# A nanobody on the strand face of an SRPBCC domain protein

The site posed a problem of mixed chemistry: along a surface built mostly from β-strands, hydrophobic side chains lay among acids, arginines and glutamines. A binder had to cover the nonpolar parts while compensating polar groups for the water it displaced. The target was an SRPBCC domain-containing protein from Rhodobacterales, and the binder was a 117-residue nanobody (VHH).

Target sequence: MTDQITPDTIKSERFLAAPPERVFQAWADREQRLEWDVPGNDWVIAEFQQDFREDGIETSRFGPEGDPVAESFGRFLNIDPPHRIVSAGVMRSASTGEVTSATMMTLHLEAEGDGTRLTLIDQSVFLGKGETADMRRHGWEEILDKLTRYIEQEGDE

Starting nanobody: QVQLVESGGGLVQSGDSLRLSCTASGRSISFLSMGWYRQAPGKRRELVADIFLSGGTKYADSVKGRFTISRDNTKDTVYLQMNSLKPEDTAVYYCNAIDEERFEFYWGKGTQVTVSS

The two are predicted to dock like this:
Amino acid sequence: MTDQITPDTIKSERFLAAPPERVFQAWADREQRLEWDVPGNDWVIAEFQQDFREDGIETSRFGPEGDPVAESFGRFLNIDPPHRIVSAGVMRSASTGEVTSATMMTLHLEAEGDGTRLTLIDQSVFLGKGETADMRRHGWEEILDKLTRYIEQEGDE
Amino acid sequence: QVQLVESGGGLVQSGDSLRLSCTASGRSISFLSMGWYRQAPGKRRELVADIFLSGGTKYADSVKGRFTISRDNTKDTVYLQMNSLKPEDTAVYYCNAIDEERFEFYWGKGTQVTVSS
């Protein structure tokens, strides 16, 4: 099997009925990230560490409960509250330890009316080790739907 | 390869203090961000405290004001001072390290802390 390196850019947009400061806090607050930042209904974040500052690290280990499949390791390159977060890092297979992709992620939050236009840009290279751009694209769509529900829920979060 | 060994766990009474230690080998902790997690039976592993190379610290809300994380680079050791212990603090406590140059994670095998009422 030939290892094929596949670059791809994934761009997703959402409108959220909350001001940019509220949406930004959902990304910047570790406890809030745990509520929405995995795809699907049966995956969980098993471990999450966040030093939320420029040059700080952010790490996540996630997958089905009791069976994590992926580890992300990232570093914040730019943080401009409440409008922008840029990070870069790698994804590893939790079972093999091999790097499966490298990514620069950009979050941009722009006020639009009483809410926020969220733009997420994921610029990646996929290294032919089981992780694909389509999986990442699908994962982001599910995560952003969960973020939207989290932000727009009534009651305490 | 980094190895982490926890110590200092035990059985104590509610209101007591304990100090956990985690000693690293194979890498100086001057290159590691370090922390403590805990897992009670039937529960998920949860953050207790982190101390990053940046100097930043993070504490779980349930332990703020009672627990203090610190490091001694000359001994390659990170500490968790646990004061005013409660039965809810009963768990296996795991040391964690992050090598920020290699983007790698390390875990210890854990030490049991039991707080009786």
């Amino acid at each position: 099997m030939t290892d094929q390196i596949t670059p791809d850019t994934i761009k997703s947009e959402r409108f959220l009925a909350a001001p940019p400061e509220r949406v930004f806090q959902a990304w910047a607050d570790r406890e809030q990230r745990l509520e929405w930042d995995v795809p699907g209904n049966d995956w969980v974040i098993a471990e999450f560490q966040q030093d939320f500052r420029e040059d700080g690290i952010e790490t996540s280990r996630f997958g089905p409960e009791g069976d994590p499949v992926a580890e992300s390791f990232g570093r914040f390159l730019n943080i401009d509250p409440p409008h922008r977060i840029v990070s870069a890092g790698v994804m590893r297979s939790a079972s093999t330890g091999e790097v499966t992709s490298a990514t620069m992620m950009t979050l941009h939050l722009e006020a639009e009316g009483d809410g926020t236009r969220l733009t997420l840009i994921d610029q990646s290279v996929f290294l032919g080790k089981g992780e694909t751009a389509d999986m990442r694209r699908h994962g982001w769509e599910e995560i952003l739907d969960k973020l939207t529900r989290y932000i727009e829920q009534e009651g305490d979060e | 390869q980094v190895q982490l060994v926890e110590s200092g766990g035990g059985l104590v009474q509610s209101g007591d203090s304990l100090r956990l230690s985690c000693t690293a080998s194979g890498r100086s902790i001057s290159f590691l961000s370090m922390g403590w997690y805990r897992q009670a039976p039937g529960k998920r592993r949860e953050l207790v405290a982190d101390i990053f190379l940046s100097g930043g610290t993070k504490y779980a809300d349930s332990v703020k004001g009672r627990f203090t994380i610190s490091r001694d680079n000359t001994k390659d050791t990170v500490y968790l001072q646990m004061n005013s212990l409660k039965p809810e603090d009963t768990a296996v406590y795991y040391c964690n390290a992050i090598d920020e140059e290699r983007f790698e994670f390390y875990w210890g095998k854990g030490t049991q802390v039991t707080v009786s009422s």

All structures and outcomes here came from computed predictions, and no affinity was measured. Numbering ran sequentially along each chain and followed no antibody scheme. Each round edited the best design so far, called the reference, and was judged against it.

## CDR3 and CDR2 across the strands

In round 1, F105W likely made the nanobody a tighter binder than the starting design. In CDR3, Phe105 had rested against the target's Thr59, Glu71 and Phe73, and tryptophan kept the same partners. Its broader ring may have covered this partly polar surface more fully, although the contacts alone did not explain the gain. The Trp105 design became the reference.

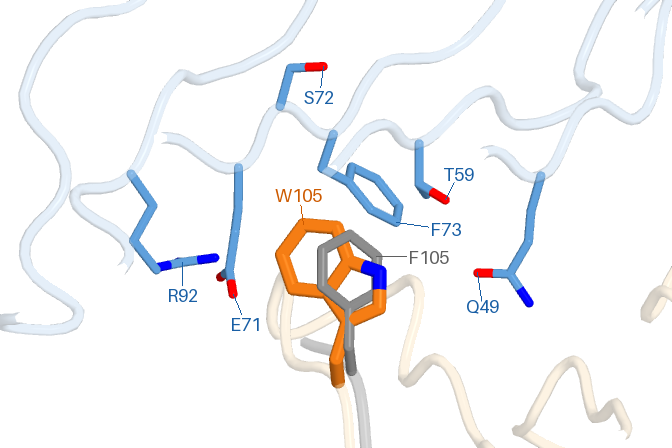
F105W, with the old side chain in gray, the new one in orange and target residues, including Thr59, Glu71 and Phe73, in blue. These views use one predicted model apiece and draw its polar contacts as dashes; only those that persist from model to model count as bonds in the text.

In round 2, F52W was predicted to be strongly detrimental to binding. Phe52, in CDR2, had lain against the target's Gln49, Gln50, Asp51 and Ile57. The variant could not be placed reliably on the target, so there were no trustworthy new contacts to explain the loss. Phe52 stayed.

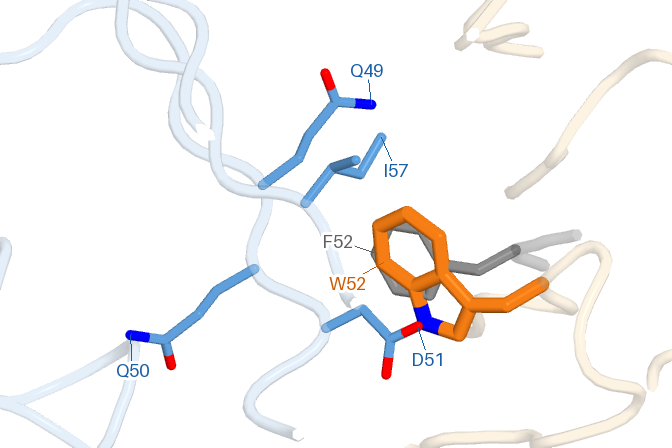
F52W beside target Gln49, Gln50, Asp51 and Ile57.

Round 3's E104P may have rendered the nanobody less potent at binding. Glu104, in CDR3, had only grazed the target's Arg92, and proline found no lasting partner. Next door, the backbone of binder Phe103 lost its hydrogen bond to Arg92. Proline restricts backbone geometry, so it plausibly bent the loop away from that bond. The edit was dropped.

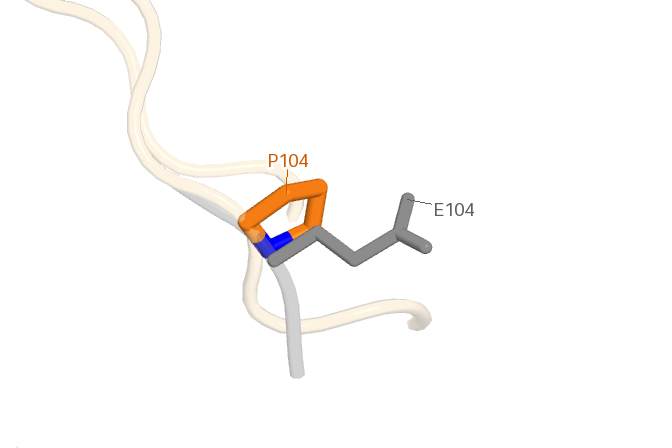
E104P, with no target residue close enough to be drawn.

## CDR2 and the target's Gln49 to Arg53

In round 4, G56N likely tightened binding. Gly56, in CDR2, had merely brushed the target's Arg53, whereas asparagine hydrogen-bonded to target Asp51. Hydrogen bonds absent from the reference also appeared from binder Ser54 to target Arg53 and from binder Trp105 to target Gln49. An amide is a good donor to a carboxylate, which probably contributed to the gain. Asn56 joined Trp105 in the reference.

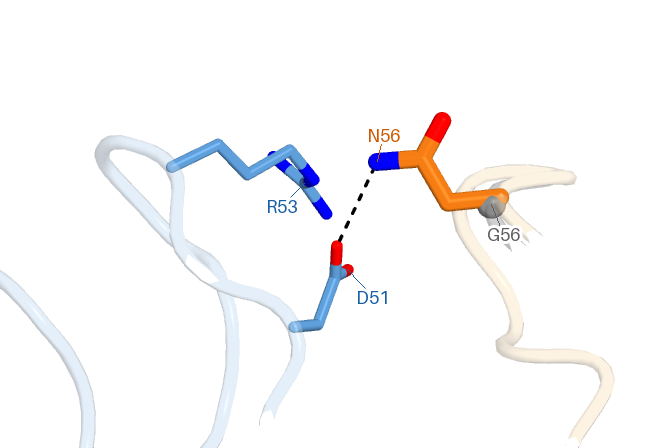
G56N with target Asp51 and Arg53.

Round 5's S54H/N96S was detrimental to predicted binding. Ser54, in CDR2, had hydrogen-bonded to the target's Asp51 and Arg53, but histidine only skimmed Arg53. Asn96, in CDR3, had bonded to target Gln49, while the shorter serine held no stable contact. Binder Tyr37 and Trp105 also lost interactions with Gln49. Either edit could have been responsible, and neither was kept.

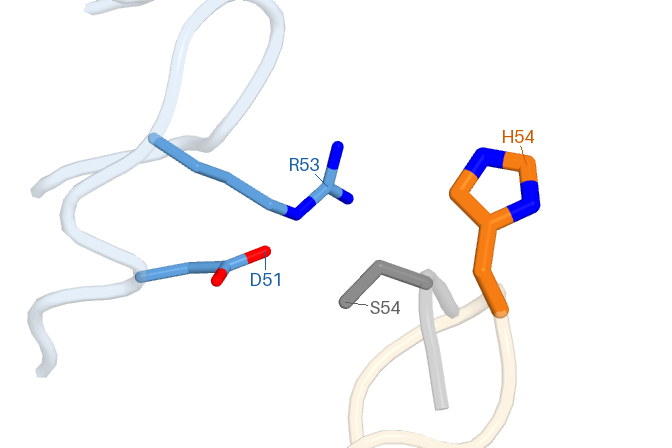
S54H near target Asp51 and Arg53.

In round 6, F52W, now in the presence of Asn56, was predicted to render the nanobody far less potent at binding. The packing of Phe52 against target Gln49, Gln50, Asp51 and Ile57 again gave way to an unreliable complex, leaving the cause unresolved. The reference stood.

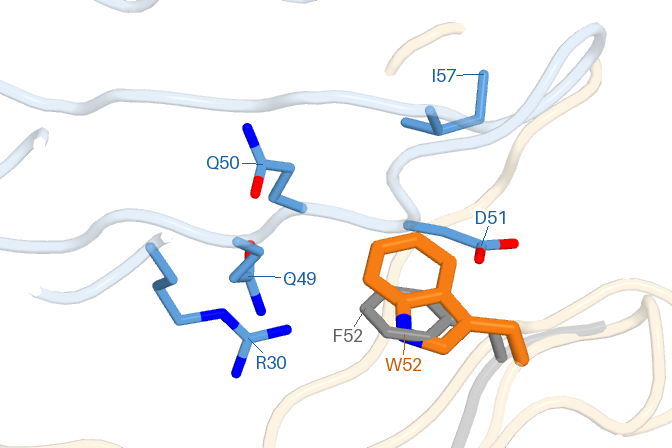
F52W among target Arg30, Gln49, Gln50, Asp51 and Ile57.

In round 7, S54A likely made the nanobody a looser binder. Alanine lacked the serine's hydrogen bonds to target Asp51 and Arg53 and retained only a faint touch on Arg53. The bond from binder Trp105 to target Gln49 disappeared too. Since the edit removed just a hydroxyl, that group appeared to be useful between these opposite charges. Ser54 was retained.

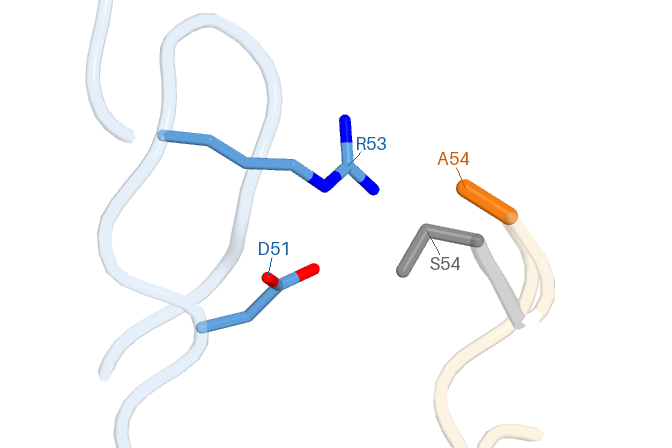
S54A next to target Asp51 and Arg53.

## The loops around target Ile57, Phe73 and Arg75

Round 8's N56H/F103L was computed to be highly detrimental. Asn56 had bonded to target Asp51, while Phe103, in CDR3, had leaned on target Phe73 and bonded through its backbone to target Arg92. No dependable binding geometry emerged for the variant. Losing the amide, the phenyl ring or both could have mattered, and the pair was discarded.

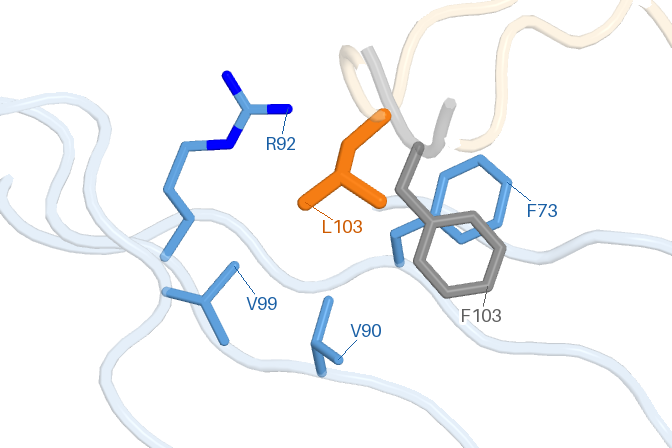
F103L with target Phe73, Val90, Arg92 and Val99.

In round 9, I98Q may have left the nanobody much less potent at binding. Ile98, in CDR3, had nestled among the target's Gln49, Ile57, Thr59 and Phe73, and the variant's placement was uncertain. A flexible amide was probably a poor substitute for a branched hydrocarbon here, because burying it costs hydrogen bonds to water. Ile98 remained.

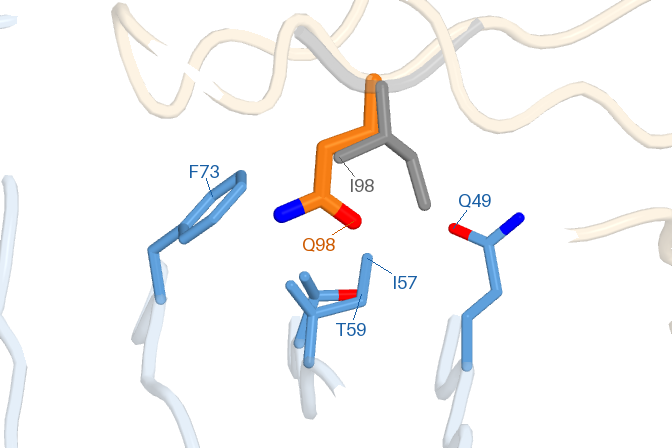
I98Q laid onto the earlier design's pose, with target Gln49, Ile57, Thr59 and Phe73.

In round 10, the CDR3 pair E100S/R102H likely made a far looser binder. Glu100 had lain against target Ile57 and held target Arg75 through a salt bridge and a backbone hydrogen bond, whereas Arg102 had scarcely reached target Arg92. The variant gave no convincing complex. The lost negative charge was a plausible cause, but the edits were not separated, and both were dropped.

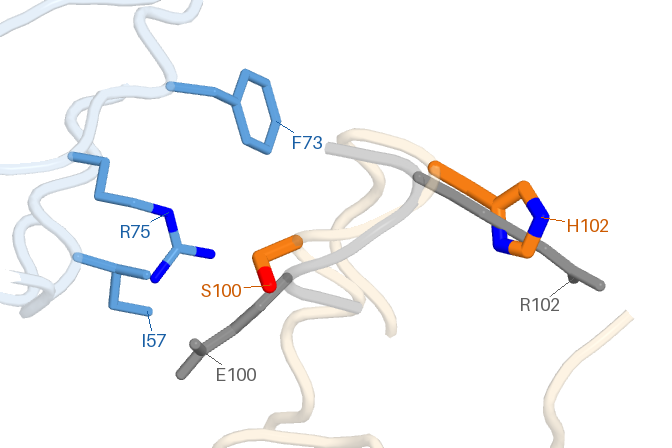
E100S/R102H near target Ile57, Phe73 and Arg75.

Round 11's D99N/E100A was severely detrimental to modelled binding. Asp99, also in CDR3, had made only glancing contact with target Phe73, while alanine at 100 removed the acid that paired with target Arg75. The new contacts could not be established. Glu100 was the common factor with round 10, though a role for Asp99 in shaping the loop remained possible. The reference was unchanged.

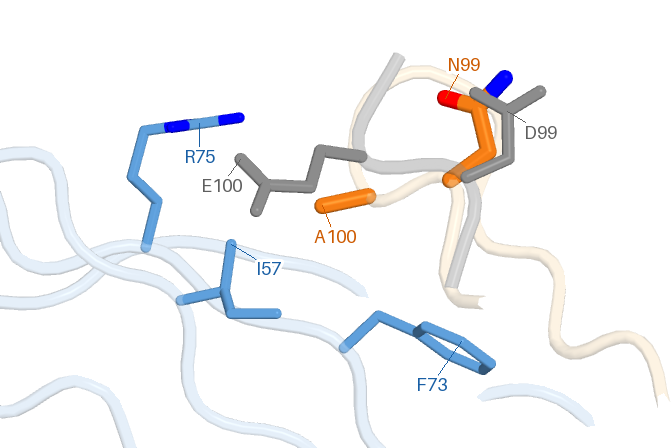
D99N/E100A beside target Ile57, Phe73 and Arg75.

## Binder position 52 and the surrounding loops

In round 12, F52N/N56M was predicted to render the nanobody far less potent at binding. Asn52 gave up the ring's packing on target Gln49, Gln50, Asp51 and Ile57 for a marginal touch on Arg53, and Met56 did not replace the bond to Asp51. The nanobody shifted: its framework Tyr37 lost the hydrogen bond to the backbone of target Phe48, while its Arg44 and Lys58 formed salt bridges with target Glu35 and Asp51, respectively. These apparently failed to compensate, and neither edit was kept.

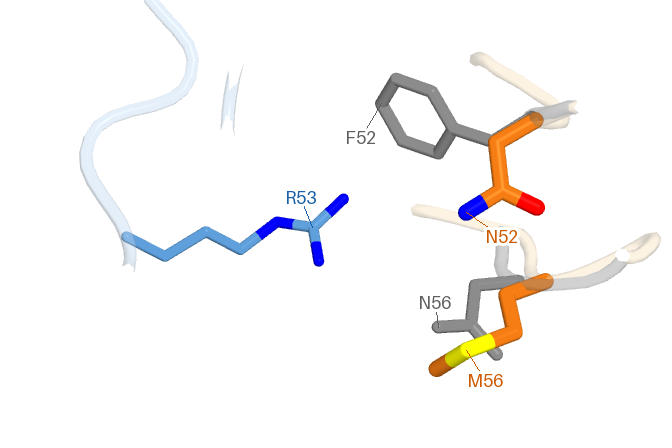
F52N/N56M near target Arg53, with the old binder laid onto the new pose.

In round 13, F52Y/F103T likely loosened binding. Tyr52 preserved the phenylalanine's packing and added a hydrogen bond to the backbone of target Gln50. Thr103 still touched target Phe73 and bonded to target Arg92. However, binder Asp50 lost its packing on target Gln49, as did binder Trp105 on target Ser60 and Arg61. Reduced packing may have outweighed the added bond, but neither edit could be blamed alone. Both were set aside.

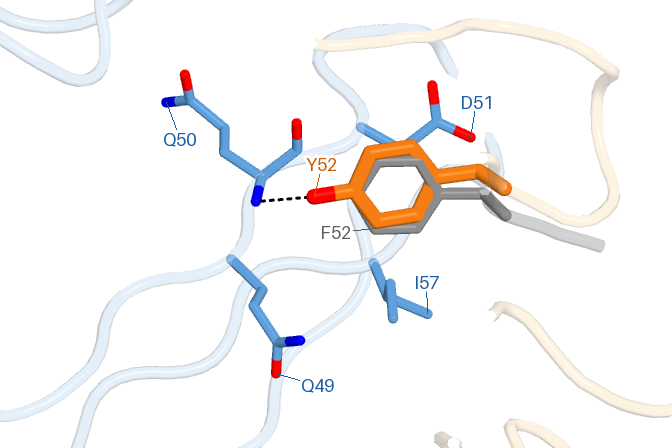
F52Y against target Gln49, Gln50, Asp51 and Ile57.

Round 14's F52W/E104L was predicted to be beneficial. Trp52 met the same target residues as Phe52. Glu104 had hardly touched target Phe73, whereas Leu104 packed against target Arg92, which also gained a hydrogen bond with the backbone of binder Arg102. Binder Leu47 and Asn56 gained packing on target Gln49 and Asp51, respectively, although some contacts lapsed, including that of binder Ile98 with target Ile57.

F52W alone had fared very badly on this same reference in round 6, so E104L made the difference when Trp52 was present. Leucine may have steadied CDR3 along the arginine's hydrocarbon stem. Whether Trp52 itself then helped was unknown, because E104L was never tried alone. Both edits entered the reference.

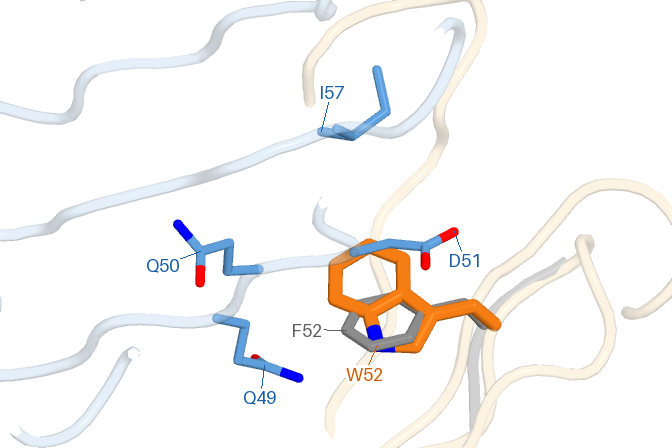
F52W with target Gln49, Gln50, Asp51 and Ile57.

## CDR3 between target Thr59 and Arg92

In round 15, I98T/E100V may have rendered the nanobody far less potent at binding. Ile98 had contacted target Gln49 and Thr59, and Glu100 had engaged target Ile57 and Arg75. The variant sat differently, with Thr98 touching target Phe73 and bonding to Arg92, and Val100 lying on target Thr59. The pair seemed unable to support the earlier arrangement and was rejected.

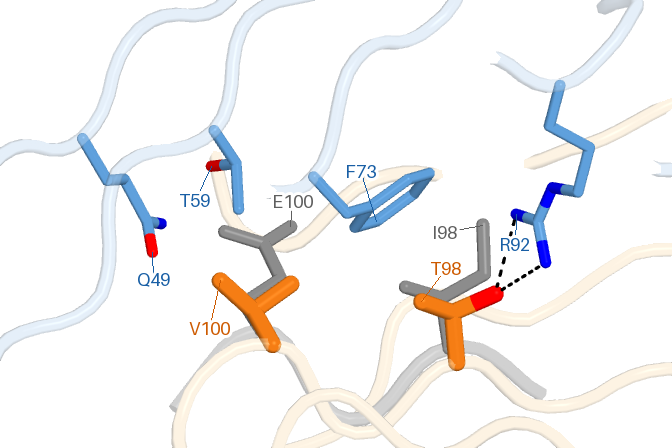
I98T/E100V with target Gln49, Thr59, Phe73 and Arg92, the old binder laid onto the new pose.

In round 16, F103N likely made a much looser binder. In the reference, Phe103 covered the target's Ile57, Phe73, Gly89 and Val90, with its backbone bonded to Arg92. The variant had no well-defined position on the target. A small polar amide presumably could not replace the ring on this hydrophobic patch, and Phe103 stayed.

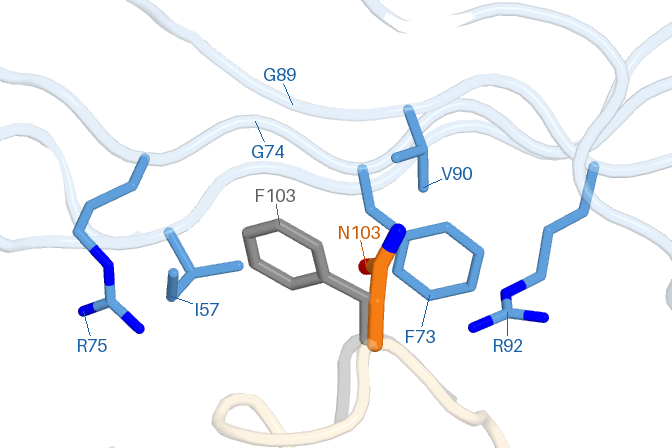
F103N laid onto the earlier design's pose, with target residues including Ile57, Phe73, Gly89, Val90 and Arg92.

## The whole interface

The best design came from round 14 and carried F52W/G56N/E104L/F105W. It was predicted to bind far better than the starting nanobody, and its interface was modelled with confidence.

Final nanobody: QVQLVESGGGLVQSGDSLRLSCTASGRSISFLSMGWYRQAPGKRRELVADIWLSGNTKYADSVKGRFTISRDNTKDTVYLQMNSLKPEDTAVYYCNAIDEERFLWYWGKGTQVTVSS

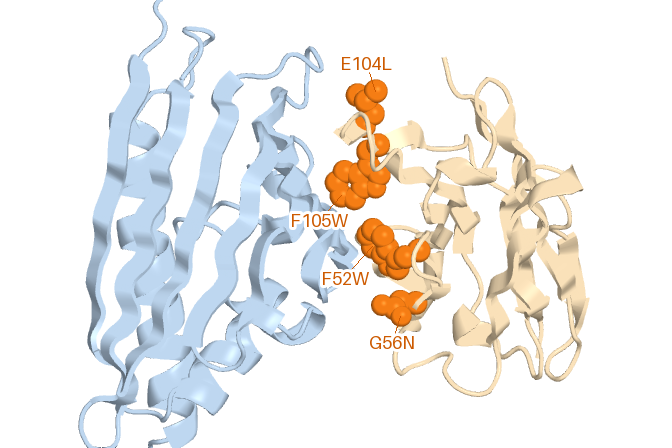
The final complex, with the target in pale blue, the binder in pale orange and the side chains that differ from the start as orange spheres.

The predictions favored a CDR3 that laid hydrophobic side chains across the target's strands: branched Ile98 on Gln49 and Thr59, aromatic Phe103 on the patch around Phe73 and Val90, and broad Trp105 over Thr59 and its neighbors. Binder position 52 did best with an aromatic ring, though tryptophan was favored only alongside Leu104, which lay against target Arg92.

Around that packing, the predictions favored compact polar partners: binder Ser54 and Asn56 for target Asp51 and, on the weaker evidence of paired edits, binder Asn96 for target Gln49 and binder Glu100 near target Arg75. The nanobody's framework residues Tyr37, Arg44, Leu47 and Trp107 also carried contacts but were never varied. The predictions argued against polar replacements at binder positions 98 and 103, proline at 104 and loss of the hydroxyl at 54, and every combination that removed the acid at 100 fared far worse.